User: The target is an ESAT-6-like protein from an Actinomycetota bacterium.

Target sequence: MVRIAITPDQVRGVANQFKQKSQESLNMASQLDSAVKNIQPQWEGMASQRFYTDFETWKQQMQKHAELLNNIGIELDRIANTMEEADRAAAGR

Starting binder: ENELLELLDADDGDPEEFVLKVRRLAKKQTLDNYGDQFRNFKYYLRHIGDDDDDDEEVKERLFEIFKDVFEKQIKSVL

Backbone model:
């Protein structure tokens, strides 16, 4: 049986991946928001007003999902710190 | 969504197992979320603004922008 123990640095690497994916999701929401705002002068009426209202809801859902991904990254950083503290305690420092 | 929140609140006994579960679940939820949003947007565009001829060009522009953005995000999943 071969065991490869995960390290605090590897956990932090995963944390950074979640934070980067969070930022990419926010960039996506911003790109879509800019596109919607660019079409507003060209699309008016009842249908377009319903679209703008629904788009704001979709944008908020994307932002909440990105926030969740970022919070996972923060929690993984906390886990890495706890792992380092446990290692130092076990070494008798 | 709810599964990721439960993992954040759950007692994590083994850090390595927690990391593996979180990555797997986050990847699945991200793919499902972006796929659902793109599918709903296509359906929504087909059924909104049926009585305006000018809507079709705007709808095509929006669809192409959203398609490009969603496809890039799906391909770059964790």
């Amino acid at each position: 049986m071969v065991r490869i123990a995960i390290t605090p640095d590897q956990v932090r690497g995963v944390a950074n991946q979640f934070k980067q994916k969070s930022q990419e999701s926010l960039n996506m929401a911003s790109q879509l928001d800019s596109a919607v705002k660019n079409i507003q002068p060209q699309w008016e009426g009842m249908a377009s007003q319903r679209f703008y209202t629904d788009f704001e809801t979709w944008k908020q859902q994307m932002q909440k999902h990105a926030e969740l991904l970022n919070n996972i990254g923060i929690e993984l950083d906390r886990i890495a710190n706890t792992m380092e503290e446990a290692d130092r305690a076990a070494a008798g420092r | 969504e709810n599964e990721l929140l439960e993992l954040l609140d759950a007692d994590d006994g083994d850090p390595e197992e927690f990391v593996l579960k979180v990555r797997r679940l986050a990847k699945k939820q991200t793919l499902d979320n972006y796929g659902d949003q793109f599918r709903n947007f296509k359906y929504y565009l087909r059924h909104i603004g049926d009585d305006d001829d000018d809507d079709e060009e705007v709808k095509e522009r929006l669809f192409e922008i959203f398609k490009d953005v969603f496809e890039k995000q799906i391909k770059s999943v964790l």

Advisor: All structures and outcomes here are computed predictions, with no binding measurements behind them.

User: Would a binder with alanine in place of Arg23 and isoleucine in place of Leu78 be preferred over the starting design?

Advisor: No, the starting design is predicted to bind better and remains the incumbent. Arg23, in helix 2, hydrogen-bonds to target Gln17 and touches Val14 and Phe18, while the binder's terminal Leu78 covers much the same patch. The mutant cannot be placed reliably, so its contacts are unknown.

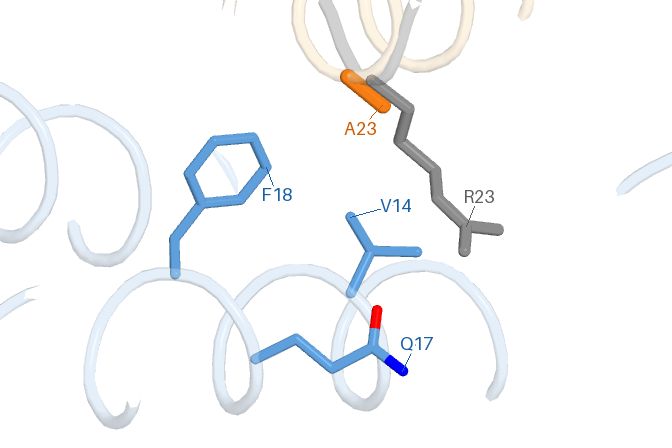
Alanine in place of Arg23 near target Val14, Gln17 and Phe18, with the old side chain gray, the new orange and target residues blue. Dashes in these pictures mark polar contacts in a single prediction; a bond that most other predictions lack is treated as absent in the text.

User: With arginine in place of Asp9 and isoleucine in place of Gln37, would the binder hold on more firmly?

Advisor: Yes, far more firmly in the prediction, and both mutations carry forward. In helix 2, Gln37 only grazes target Trp58 and Met62, whereas isoleucine nestles against both. Position 9, in helix 1, makes no stable contact either way. Covering that hydrophobic patch probably drives the gain, though neither mutation is tested alone.

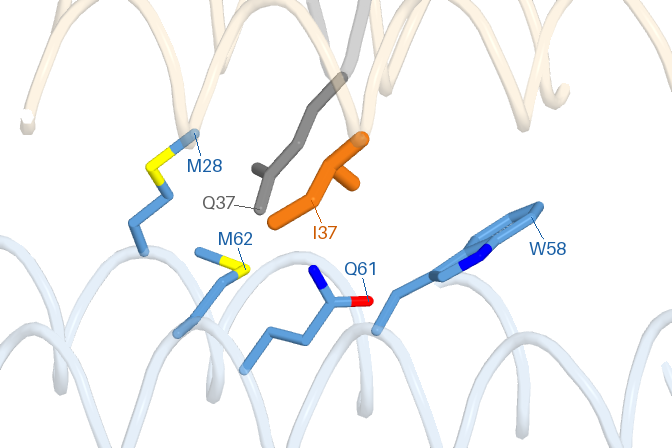
Isoleucine in place of Gln37 near target Trp58 and Met62.

User: Do phenylalanine in place of Leu45 and methionine in place of Asp55 make a better binder?

Advisor: No, it is predicted to be no different, so the incumbent stays. Binder position 45, in helix 2, loses target Trp43, and loop position 55 trades Trp43 for Gln42. Contacts gained elsewhere may compensate.

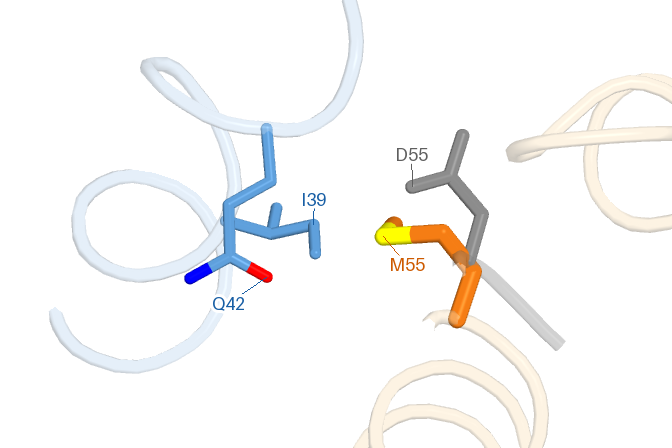
Methionine in place of Asp55 near target Ile39 and Gln42, with the old binder overlaid on the new pose.

User: Would serine in place of Ile37, leucine in place of Lys59 and phenylalanine in place of Gln73 be preferred?

Advisor: No, the incumbent is predicted to bind far better. Serine gives up target Trp58 and Met62. In helix 3, Leu59 keeps target Trp43, and Phe73 extends from target Met28 to Lys21, Glu24 and Ser25. Losing hydrophobic cover at position 37 is the likeliest cause.

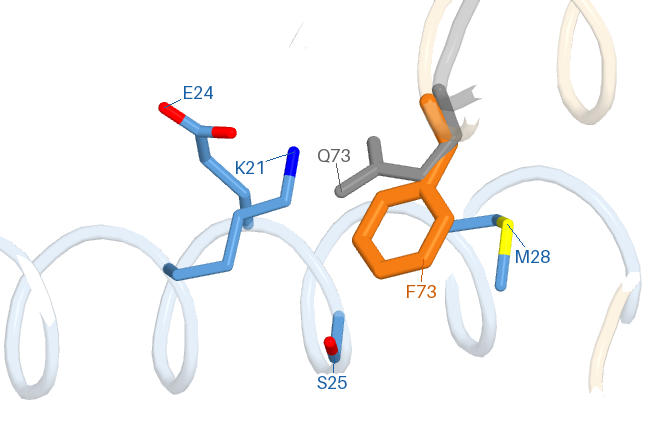
Phenylalanine in place of Gln73 near target Lys21, Glu24, Ser25 and Met28.

User: Would threonine in place of Phe18, glutamine in place of Asn40 and methionine in place of Phe41 tighten the hold?

Advisor: Yes, the modelled hold is firmer, and this mutant becomes the incumbent. All three lie in helix 2. Gln40 adds a hydrogen bond to target Trp58, and Met41 keeps that tryptophan but loses Phe51. Thr18 releases target Leu76 and Ile79, which binder Leu8 now covers, so the smaller residue may let helix 1 settle closer. The credit cannot be divided.

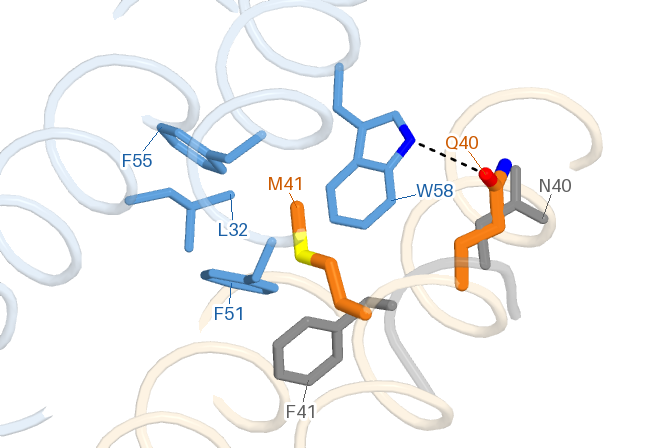
Methionine in place of Phe41 and glutamine in place of Asn40 near target Phe51 and Trp58.

User: Do arginine in place of Val58 and tryptophan in place of Lys59 improve the binder?

Advisor: No, they are predicted to worsen it, and both are dropped. In helix 3, Arg58 adds a hydrogen bond to target Gln42, and Trp59 reaches target Phe51 as well as Trp43. However, binder Leu45 loses both those aromatics and binder Arg61 loses its bond to Gln42. The bulkier residues may simply displace their neighbours.

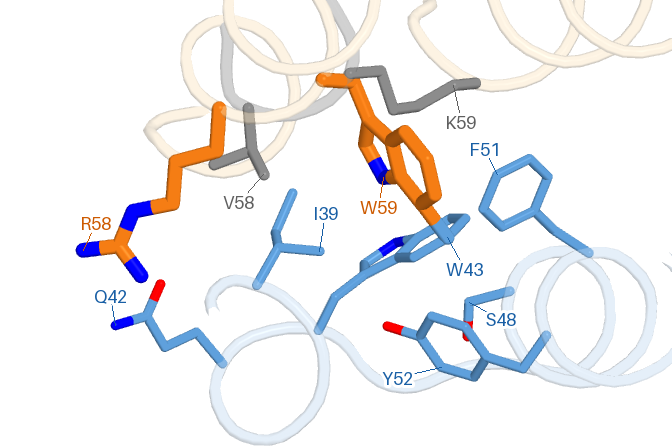
Arginine in place of Val58 and tryptophan in place of Lys59 near target Gln42, Trp43 and Phe51.

User: Would proline in place of Arg61 and glutamate in place of Gln73 be preferred?

Advisor: No, neither design is predicted to bind better, so the incumbent stands. Glu73 gains a salt bridge to target Lys21, though it sits near the like-charged Glu24. Pro61 loses the hydrogen bond to target Gln42 and may strain helix 3. These effects could cancel.

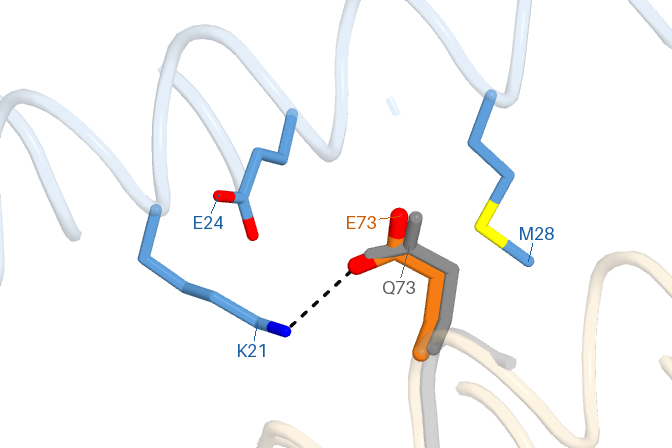
Glutamate in place of Gln73 near target Lys21, Glu24 and Met28.

User: Would valine in place of Met41 and methionine in place of Phe66 give a firmer hold?

Advisor: No, the computed hold is about the same, and neither is kept. Val41 still touches target Trp58. Met66, in helix 3, retains target Leu32, Val36 and Phe55 and adds Phe51, suggesting that this hydrophobic pocket does not require a ring.

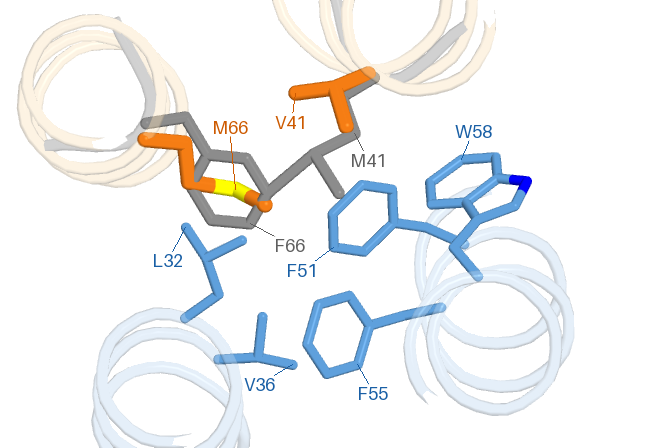
Methionine in place of Phe66 and valine in place of Met41 near target Leu32, Val36, Phe55 and Trp58.

User: Do glycine in place of Leu5, glutamine in place of Arg61 and phenylalanine in place of Leu62 make a better binder?

Advisor: No, a far worse one by prediction, so the incumbent stays. Gly5 abandons target Leu68, Asn71 and Ile72, and binder Leu8 loses hydrophobic contacts too. Gln61 drops the bond to target Gln42, while Phe62 keeps leucine's partners. Glycine, which lacks a side chain and favors helices poorly, probably loosens helix 1.

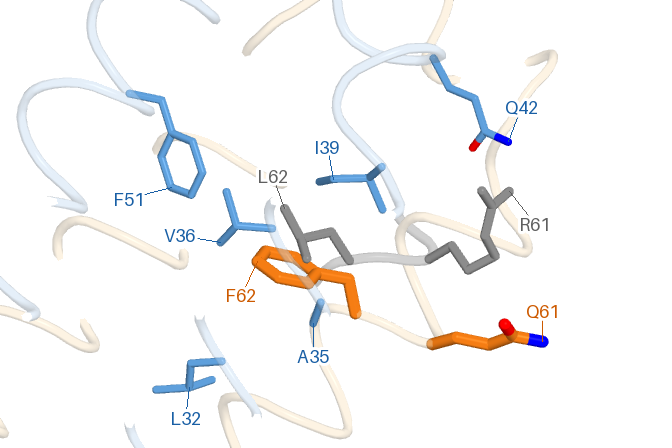
Phenylalanine in place of Leu62 and glutamine in place of Arg61 near target Val36, Ile39, Gln42 and Phe51.

User: Would asparagine in place of Arg23 and methionine in place of Leu62 be preferred?

Advisor: No, the two designs are predicted to bind similarly, and the incumbent remains. Asn23 keeps only target Phe18. Met62, in helix 3, holds target Ala35, Val36 and Ile39 but loses Phe51, which binder Phe66 picks up, perhaps compensating.

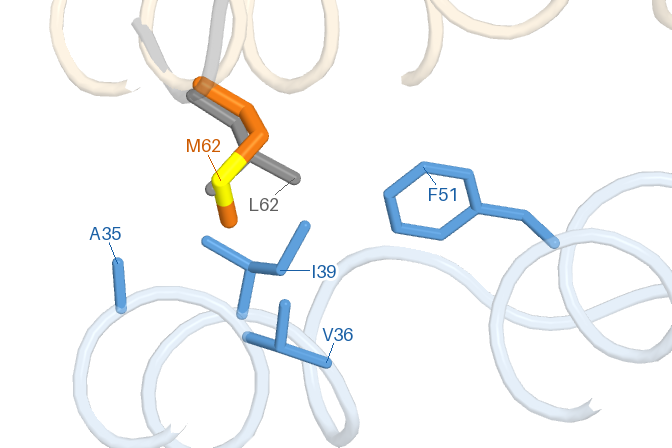
Methionine in place of Leu62 near target Ala35, Val36, Ile39 and Phe51.

User: Would the binder grip more firmly with lysine in place of Pro15, glutamine in place of Arg23 and tyrosine in place of Ser76?

Advisor: No, about as firmly in the model, so none carries forward. Lys15, in helix 2, adds target Ile79 to Met83. Gln23 loses the hydrogen bond to target Gln17, and Tyr76, in the tail, keeps only the backbone bond to target Lys21. The lost side-chain bonds seem dispensable.

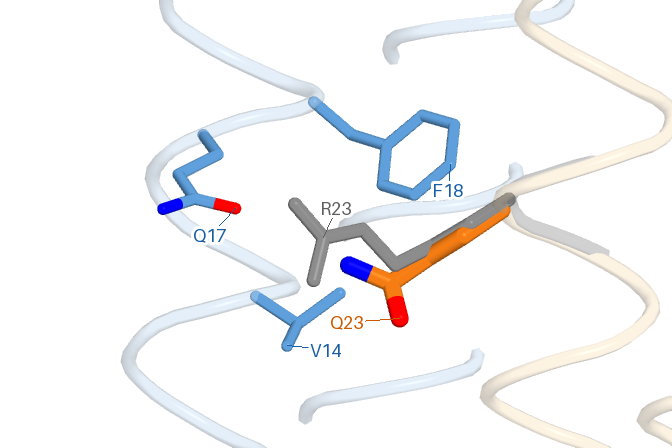
Glutamine in place of Arg23 near target Val14, Gln17 and Phe18.

User: Do leucine in place of Asn33 and glutamate in place of Gln73 improve the binder?

Advisor: Yes, they are predicted to, making this the incumbent. In helix 2, Asn33 only brushes target Gln61 and His65, whereas leucine rests against both. Glu73 again pairs with target Lys21. Leucine's nonpolar bulk plausibly helps, but proline may have masked a benefit from glutamate earlier, so either could contribute.

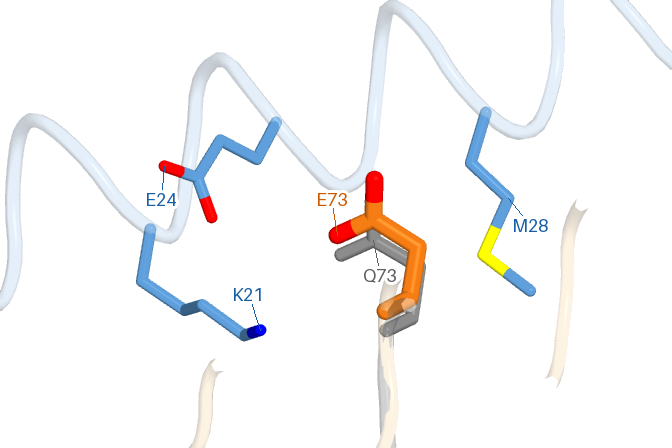
Glutamate in place of Gln73 beside target Lys21, Glu24 and Met28.

User: Would serine in place of Thr30 and alanine in place of Met41 be preferred?

Advisor: No, the prediction favors neither design, so the incumbent stays. Ser30, in helix 2, lacks threonine's methyl and fits less closely against target His65, but keeps the hydrogen bond. Even alanine at position 41 reaches target Trp58, so size seems to matter little there.

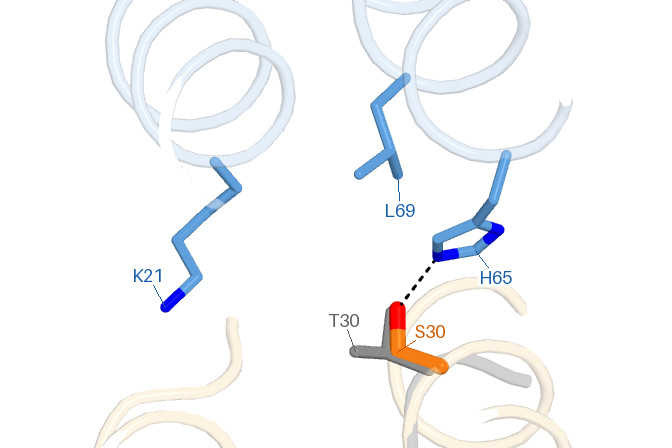
Serine in place of Thr30 near target His65.

User: Would lysine in place of Arg23 and alanine in place of Met41 strengthen the hold?

Advisor: No, the predicted hold is much the same, and both are set aside. Lys23 lies against target Val14 and Phe18 without bonding to Gln17, again suggesting that bond is optional. Ala41 still touches target Trp58.

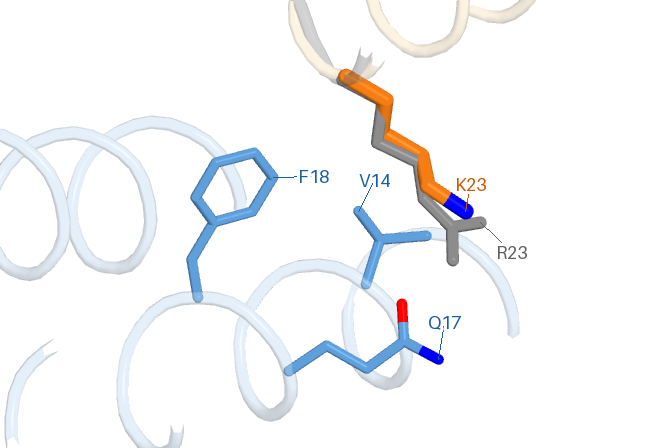
Lysine in place of Arg23 near target Val14, Gln17 and Phe18.

User: Do lysine in place of Arg23, serine in place of Thr30 and isoleucine in place of Val69 make a better binder?

Advisor: No, it is computed to be no different, leaving the incumbent in place. Lys23 and Ser30 behave as before. Ile69, in helix 3, adds target Gln31 to Met28 and Leu32, but binder Leu62 and Ile65 lose contacts nearby, perhaps offsetting the gain.

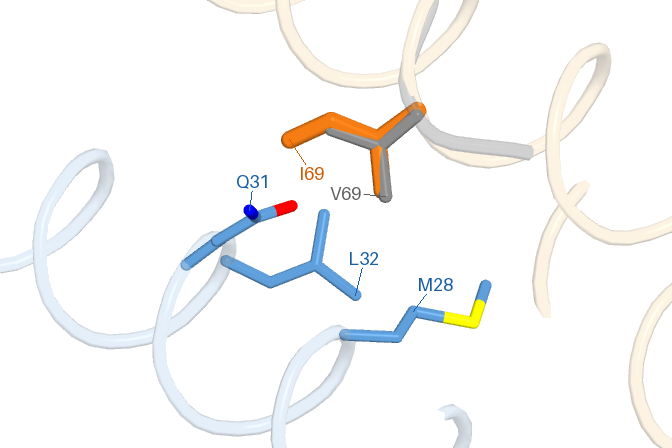
Isoleucine in place of Val69 near target Met28, Gln31 and Leu32.

User: Would isoleucine in place of Pro15, leucine in place of Tyr44 and glycine in place of Glu71 be preferred?

Advisor: No, the incumbent is predicted to bind far better and stays. Tyr44, in helix 2, lies against target Arg50, Phe51 and Trp58 and hydrogen-bonds to Asp54. The mutant's pose shifts: Leu44 lands by target Val14 and Leu76, and position 15 moves from target Met83 to Gln42 and Trp43. Position 71 has no stable contact either way. Losing tyrosine's ring and hydroxyl may remove an anchor, though glycine could also weaken helix 3.

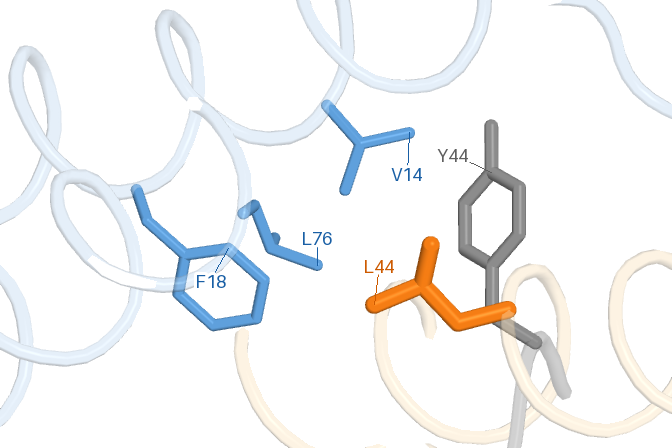
Leucine in place of Tyr44 near target Val14, Phe18 and Leu76, with the old binder overlaid on the new pose.

User: Which design is best overall?

Advisor: The one carrying Arg9, Thr18, Leu33, Ile37, Gln40, Met41 and Glu73. It is predicted to bind far better than the start, with a confidently modelled interface.

Final binder: ENELLELLRADDGDPEETVLKVRRLAKKQTLDLYGDIFRQMKYYLRHIGDDDDDDEEVKERLFEIFKDVFEKEIKSVL

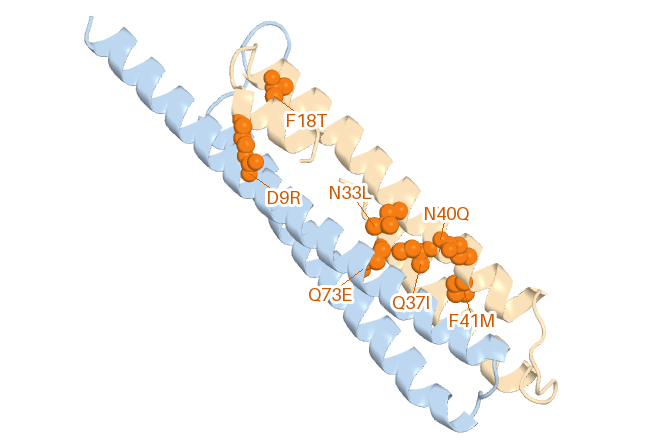
The final complex, with the target pale blue, the binder pale orange and side chains that differ from the start as orange spheres.

User: What does this target want from a binder?

Advisor: The predictions favor continuous hydrophobic cover along its helices. Binder Ile37 against target Trp58 and Met62 has the strongest support. Leu5 and Leu8 cover the patch around target Ile72, Leu33 meets target His65, and Tyr44 offers a ring and a hydroxyl near target Asp54. Binder positions 62, 66 and 69 suit nonpolar side chains facing the stretch from target Met28 to Ile39.

At the edges, the favored design pairs Arg9 with target Glu75 and Glu73 with target Lys21. Position 30 accepts either small hydroxyl residue, 23 accepts several polar ones, and 41 tolerates small nonpolar ones.

The predictions discourage serine at binder position 37, glycine at 5, leucine at 44, added bulk at 58 and 59, and alanine at 23 together with isoleucine at 78. Each warning comes from combined mutations, so individual blame remains an inference.